Side-chain substitutions in a minibinder against pyrroline-5-carboxylate reductase

An arginine midway along a target helix meets three binder side chains at once: a histidine, a tryptophan and a glutamate. It belongs to a sequence from pyrroline-5-carboxylate reductase of Methylobacteriaceae, and lies between a largely acidic stretch and a pair of leucines. All structures and outcomes described here come from computational prediction, and none has been confirmed by experiment.

Target sequence: MSEFADLIARAVNPSMTREARESVYGVVKEAVQRLQTRDGMEPDDPRIALQQHLVEETIRDVEADIARFTSLEKLERAHAAQVADEAAAARRR

Starting minibinder, 94 residues: SREAFRRFLANPEAFEAYQRLRRALVAYLRTGEITPRLRREVRRFAAIVEDPDEDLYDLLMHARWLVNNPGSDPEEARLAFAALLRRLEELAAA

Predicted structure:
Amino acid sequence: MSEFADLIARAVNPSMTREARESVYGVVKEAVQRLQTRDGMEPDDPRIALQQHLVEETIRDVEADIARFTSLEKLERAHAAQVADEAAAARRR
Amino acid sequence: SREAFRRFLANPEAFEAYQRLRRALVAYLRTGEITPRLRREVRRFAAIVEDPDEDLYDLLMHARWLVNNPGSDPEEARLAFAALLRRLEELAAA
């Protein structure tokens, strides 16, 4: 499972659209299903649900990291612009 | 979009979730404390919101991260939760 976490983390980044990232997650989920079939897991095998949960948890963590990075960049830029505008206004007074 | 968000809020249960989150964010801005109430309302709203634009999506997911990581930088949290509240109110207005 950690090998899929590493794969996901390297395959997505903040420059990708949400649609592109969802496509990567779809590919990973399909790969996990193929490995479950290869390993002979029957549909009611409890390992299937566990593996699906771990993949979903990884995706949520990666999405949160990307969203945090993107959001912080925008917030810091907006804050710096506000400070610059206030400084310019103060100089005109 | 603003139209999509207003359509989402036309559902009474969605509007109630929005109001609960808004009130929790206002309380946070007064106290500076990430409470179990704020965590619950952020997670609930993030799970039910429909078709958020990229800005709202990023702000909601960032807020979700913050409520799950309460030891993070308090200035980061203050900026992010204030921006989320502001964006929600912008989208809810005509």

That arginine is Arg68. At the start, it contacts His62 and Trp65 from the binder's helix 4 and forms a salt bridge with Glu76 from the binder's helix 5. Each step makes substitutions in the parent, the best binder so far, and is compared with it.

Step 1 tests Y57E/A80M, which is predicted to be worse than the parent. Binder Tyr57, in helix 4, rests against target Arg18 and hydrogen-bonds to target Glu63, while Ala80, in helix 5, grazes target Leu75. The variant cannot be placed reliably on the target. Replacing the ring with an acid near Glu63 is a plausible cause, although the two substitutions are not separated.

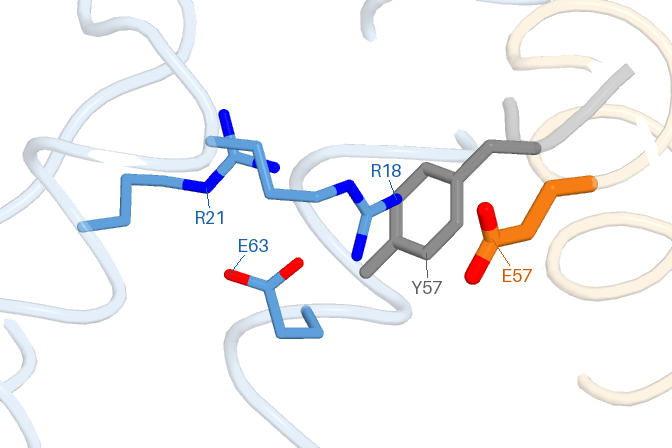
Y57E with target Arg18, Arg21 and Glu63, showing the old side chain in gray, the new one in orange and target residues in blue. Dashes in these pictures mark polar contacts in a single prediction; only those that persist from model to model count as bonds in the text.

Step 2 evaluates V26R/P52V, and this binder is expected to bind more weakly than the parent. Binder Val26, in helix 2, has no lasting target contact, whereas the loop residue Pro52 hydrogen-bonds through its backbone to target Arg18. No dependable binding mode emerges. Valine retains the backbone carbonyl, so the cost may come from altered loop geometry or from the new arginine disturbing the fold.

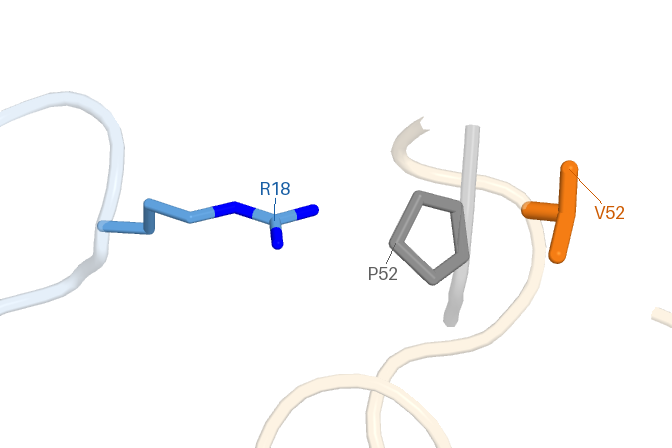
P52V, overlaid on the parent's pose, with target Arg18.

In step 3, the modelled affinity of D55Q/E76W declines relative to the parent. Binder Asp55, in helix 4, pairs with target Lys74, and binder Glu76 pairs with target Arg68 while lying against Leu72. The variant's position is uncertain. Removing two acids that face basic residues could explain the decline, but the share of each is unknown.

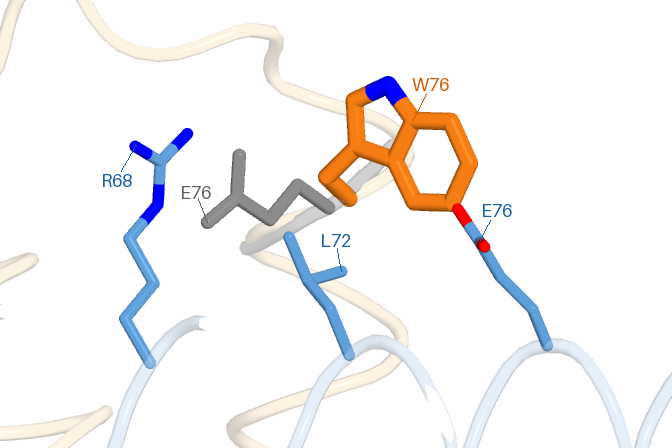
E76W, overlaid on the parent's pose, with target Arg68, Leu72 and Glu76.

Step 4, F15E/L79M, is computed to be favorable for binding. Binder position 15, in helix 2, makes no consistent contact before or after. In helix 5, Leu79 brushes target Leu75, and the longer, more flexible methionine also just reaches target Leu72. Such light contacts do not clearly explain the gain. Both substitutions are carried forward.

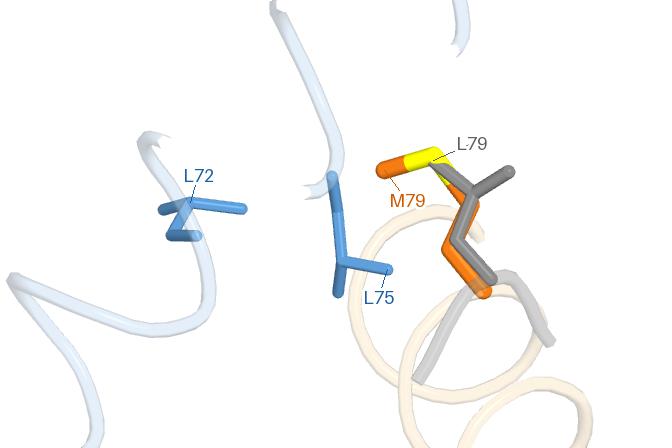
L79M with target Leu72 and Leu75.

Step 5 tests A47R, which is predicted to be better than the parent. Neither side chain at this helix 3 position holds a target contact here. Elsewhere, binder Arg43 gains a salt bridge to target Glu57, and binder Met61 settles against target Glu63 and Ala64. The benefit therefore appears indirect, perhaps through a small change in how the helices sit. A47R is kept.

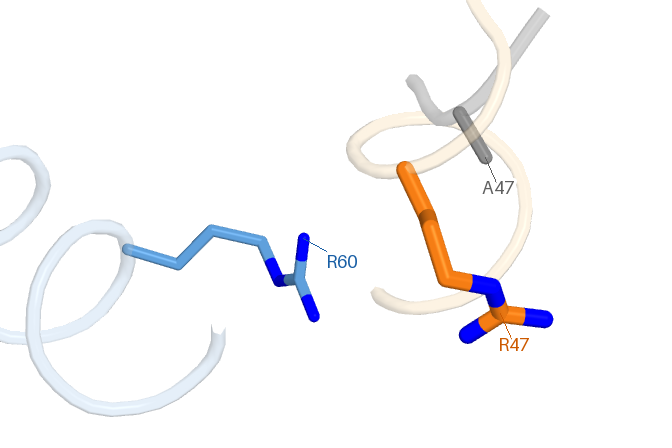
A47R with target Arg60.

Step 6 evaluates R43K, and this binder is expected to bind more weakly than the parent. Lysine keeps the positive charge in helix 3 but loses the salt bridge to target Glu57, and binder Met61 loses contact with target Glu63 and Ala64. Arginine's longer reach and broad guanidinium group probably matter here. The parent is retained.

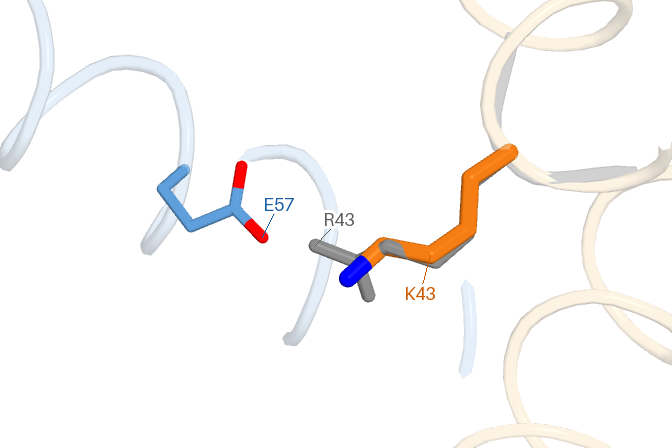
R43K with target Glu57.

In step 7, the modelled affinity of R64Q/M79Y falls far below the parent's. Binder Arg64, in helix 4, by now bridges target Glu57 and Asp61 and lies against target Arg60 despite their like charges. Glutamine keeps none of these contacts. Binder Arg43 also parts from target Glu57, and binder Trp65 no longer rests on target Asp65. Tyr79 makes fuller contact with target Leu75 than methionine does, so the broken charge network seems the likelier cause, though this pair cannot establish it.

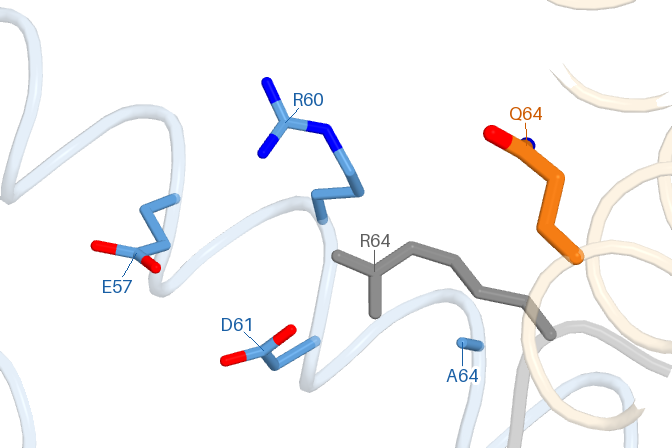
R64Q with target Glu57, Arg60, Asp61 and Ala64.

Step 8, M61F/E75R, is computed to be strongly favorable. In helix 4, Phe61 keeps methionine's contacts with target Arg60, Glu63 and Ala64 and gives up Ala67. A rigid ring may suit this surface, formed by a small alanine and the aliphatic parts of charged side chains. In helix 5, binder Glu75 has no stable partner, whereas Arg75 forms a salt bridge with target Glu76. Either change or both could supply the gain, and both enter the parent.

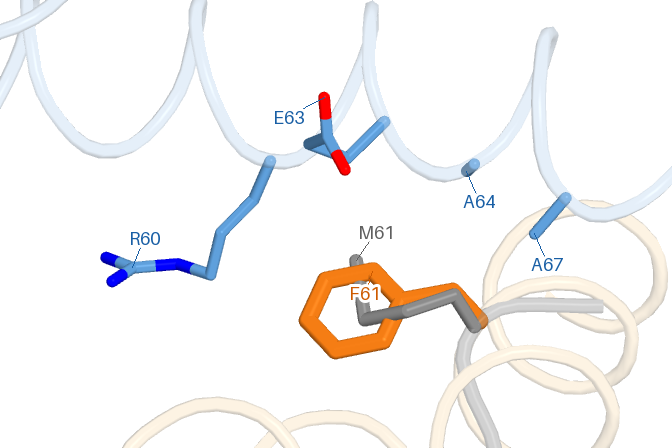
M61F with target Arg60, Glu63, Ala64 and Ala67.

Step 9 tests W65Y, which is predicted to be about equivalent to the parent. Binder Trp65 covers target Ala64, Asp65 and Arg68 and hydrogen-bonds to Asp65. Tyrosine still covers Ala64 and Arg68 and hydrogen-bonds to Arg68 instead. One polar aromatic apparently stands in for the other, and the parent keeps tryptophan.

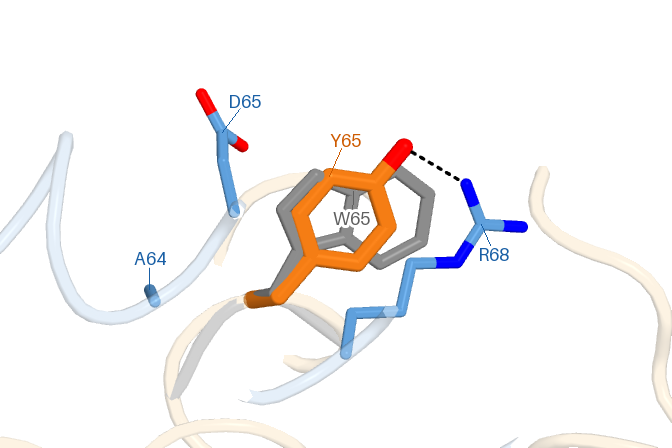
W65Y with target Ala64, Asp65 and Arg68.

Step 10 evaluates P52E/M79K, and this binder is expected to bind far more weakly than the parent. In the parent, the Pro52 backbone engages target Arg18 and Met79 now sits against target Leu75. The variant gives no trustworthy complex. A looser loop, a charge beside the leucine, or both may be responsible.

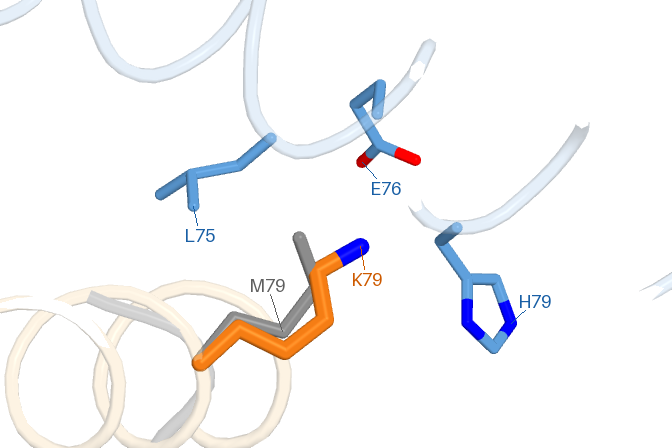
M79K, overlaid on the parent's pose, with target Leu75, Glu76 and His79.

In step 11, the modelled affinity of Y57R/W65Y drops steeply relative to the parent. Its contacts cannot be assigned with confidence. Because W65Y alone changes little, the loss points to Y57R. Binder Tyr57 lies against target Arg18 and Glu63 and hydrogen-bonds to the latter. Arginine could in principle pair with that glutamate, but it lacks the ring and would bring a positive charge toward Arg18.

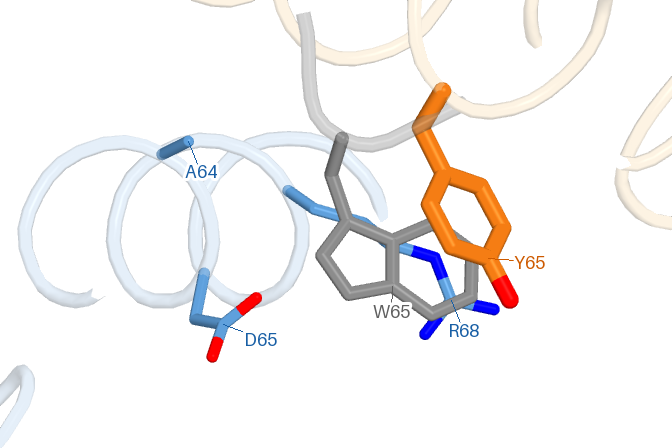
The W65Y substitution of this pair, with target Ala64, Asp65 and Arg68.

Step 12, R64Q alone, is computed to be unfavorable. Glutamine merely skims target Arg60, the salt bridges to target Glu57 and Asp61 disappear, and binder Arg43 again loses Glu57. This isolates a contribution from binder Arg64 and suggests that pairing with the acids outweighs repulsion from the neighboring target arginine.

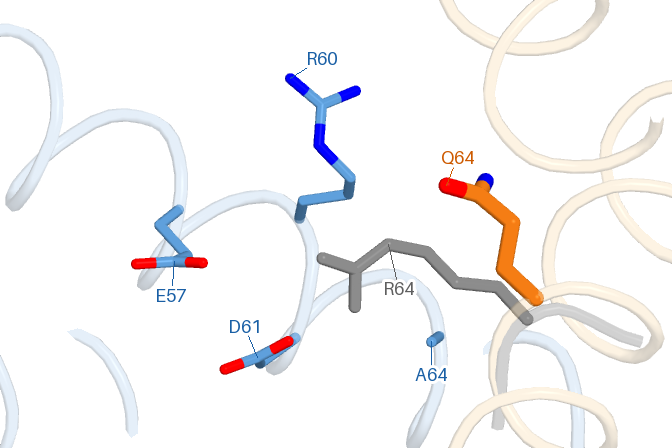
R64Q alone, with target Glu57, Arg60, Asp61 and Ala64.

Step 13 tests D55Y/A80H, which is predicted to be far worse than the parent. Tyrosine cannot reproduce the salt bridge from binder Asp55 to target Lys74, and histidine adds bulk where Ala80 lightly meets target Leu75. With no reliable placement for the variant, lost charge pairing and crowding both remain possible explanations.

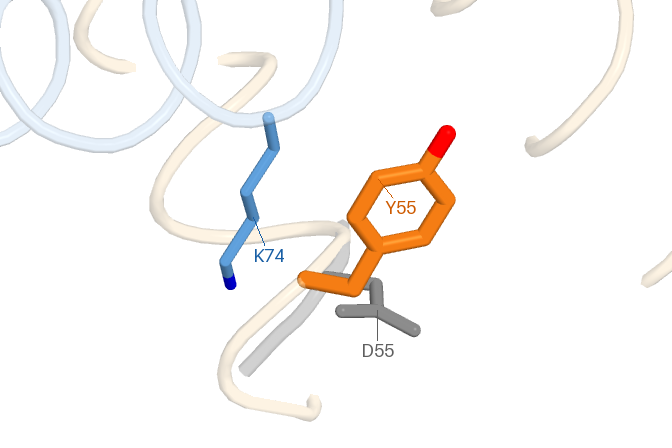
D55Y, overlaid on the parent's pose, with target Lys74.

Step 14 evaluates Y57D, and this binder is expected to bind much more weakly than the parent. No well-defined complex is obtained, and here the effect belongs to position 57 alone. Aspartate offers no ring to target Arg18 and would set a negative charge near target Glu63. Since variants with either charge fare poorly, tyrosine's combined packing and hydrogen bonding are probably what matters.

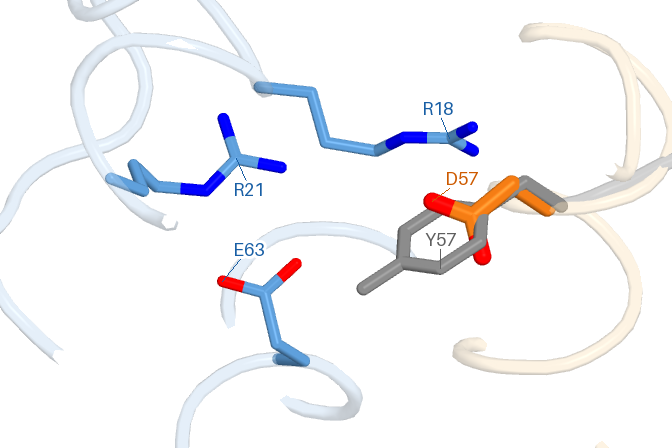
Y57D, overlaid on the parent's pose, with target Arg18, Arg21 and Glu63.

In step 15, the modelled affinity of L59F/R75M declines sharply from the parent's. In helix 4, Phe59 extends leucine's contact with target Leu75 to Ser71 and Lys74, and binder Asp58 also meets Ser71. However, Met75 cannot form the salt bridge to target Glu76. Binder Arg43 also loses target Glu57, and binder Arg47 and Phe61, both against target Arg60 in the parent, come away from it. The larger ring may shift the binder, the lost charge may release it, or both.

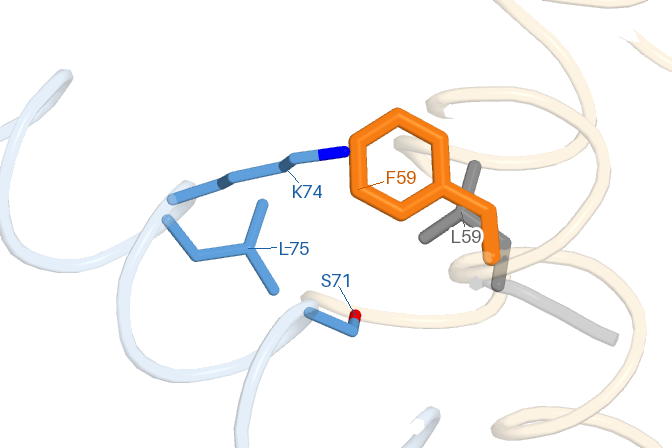
L59F with target Ser71, Lys74 and Leu75.

Step 16, Y57W/R64E, is computed to be strongly unfavorable. Trp57 stays against target Arg18 but loses target Glu63, and Glu64 pairs with target Arg60 in place of Glu57 and Asp61. Binder Arg43, Pro52 and Trp65 lose contacts with target Glu57, Arg18 and Asp65, respectively. Binder Phe61 gains target Ala67, while the charge of binder Arg47 comes close to that of target Arg60. The new salt bridge evidently does not compensate for the combined disruption.

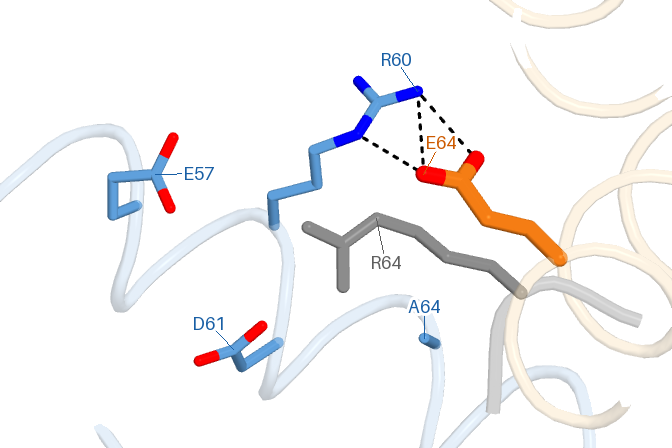
R64E with target Glu57, Arg60, Asp61 and Ala64.

Step 17 tests R47E/M79E, which is predicted to be much worse than the parent. Acids replace binder Arg47, which leans on target Arg60, and Met79, which leans on target Leu75. The resulting geometry is too uncertain to read. Glu79 may be poorly suited to a leucine flanked by target Glu76, but the charge reversal at position 47 could also contribute.

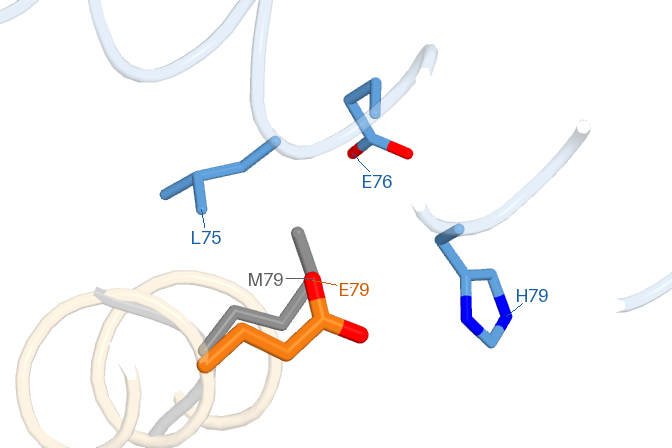
M79E, overlaid on the parent's pose, with target Leu75, Glu76 and His79.

Step 18 evaluates R64K/R75E, and this binder is expected to bind far more weakly than the parent. Neither new side chain holds a target contact, so the salt bridges to target Glu57, Asp61 and Glu76 are lost, including the one from binder Arg43. Binder Arg47 and Phe61 also leave target Arg60. As at position 43, lysine does not reproduce arginine's contacts, although its cost cannot be separated from that of R75E.

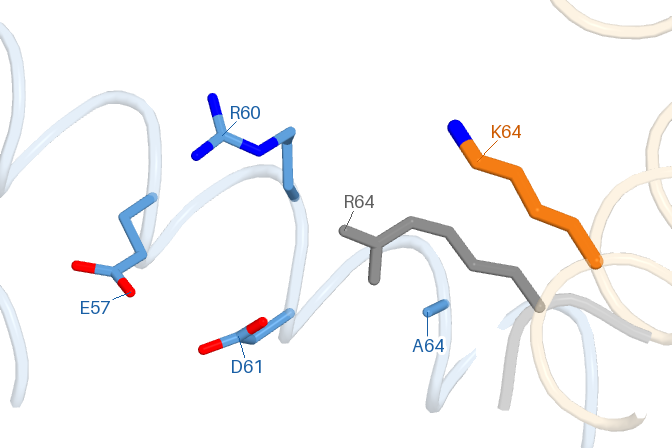
R64K with target Glu57, Arg60, Asp61 and Ala64.

The best design overall is the one from step 8, carrying F15E/A47R/M61F/E75R/L79M. It is predicted to bind far better than the starting design, and its interface is modelled with confidence.

Final sequence: SREAFRRFLANPEAEEAYQRLRRALVAYLRTGEITPRLRREVRRFARIVEDPDEDLYDLLFHARWLVNNPGSDPREARMAFAALLRRLEELAAA

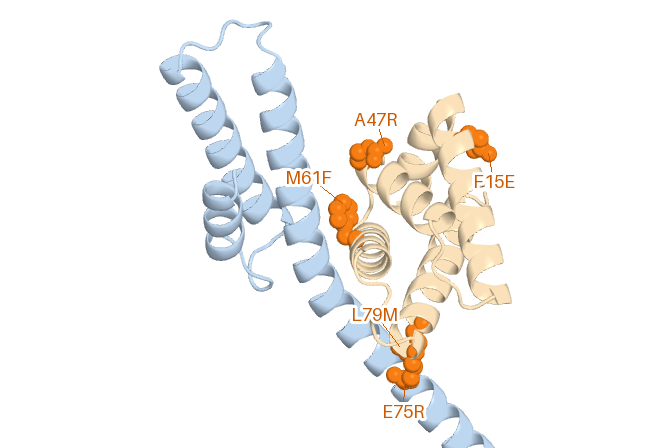
The whole final complex, with the target in pale blue, the binder in pale orange and side chains that differ from the start as orange spheres.

The predictions favor a binder that meets this target's acids with arginines: Arg43 and Arg64 at the target's Glu57 and Asp61 patch and, less certainly, Arg75 at target Glu76. They also favor aromatics along helix 4, with Tyr57 against target Arg18 and Glu63, and tryptophan or tyrosine at position 65 against target Ala64 and Arg68. Binder Phe61 over target Ala64, Met79 on target Leu75, Pro52 beside target Arg18, and the acids Asp55 and Glu76 facing target Lys74 and Arg68 are supported only by paired substitutions. Binder Asp58 and His62 contact target Lys74 and Ser71, respectively, but are untested. The predictions disfavor a charged residue at binder position 57, lysine at 43 and loss of arginine at 64, and more tentatively a charge at 79 or added bulk at 59.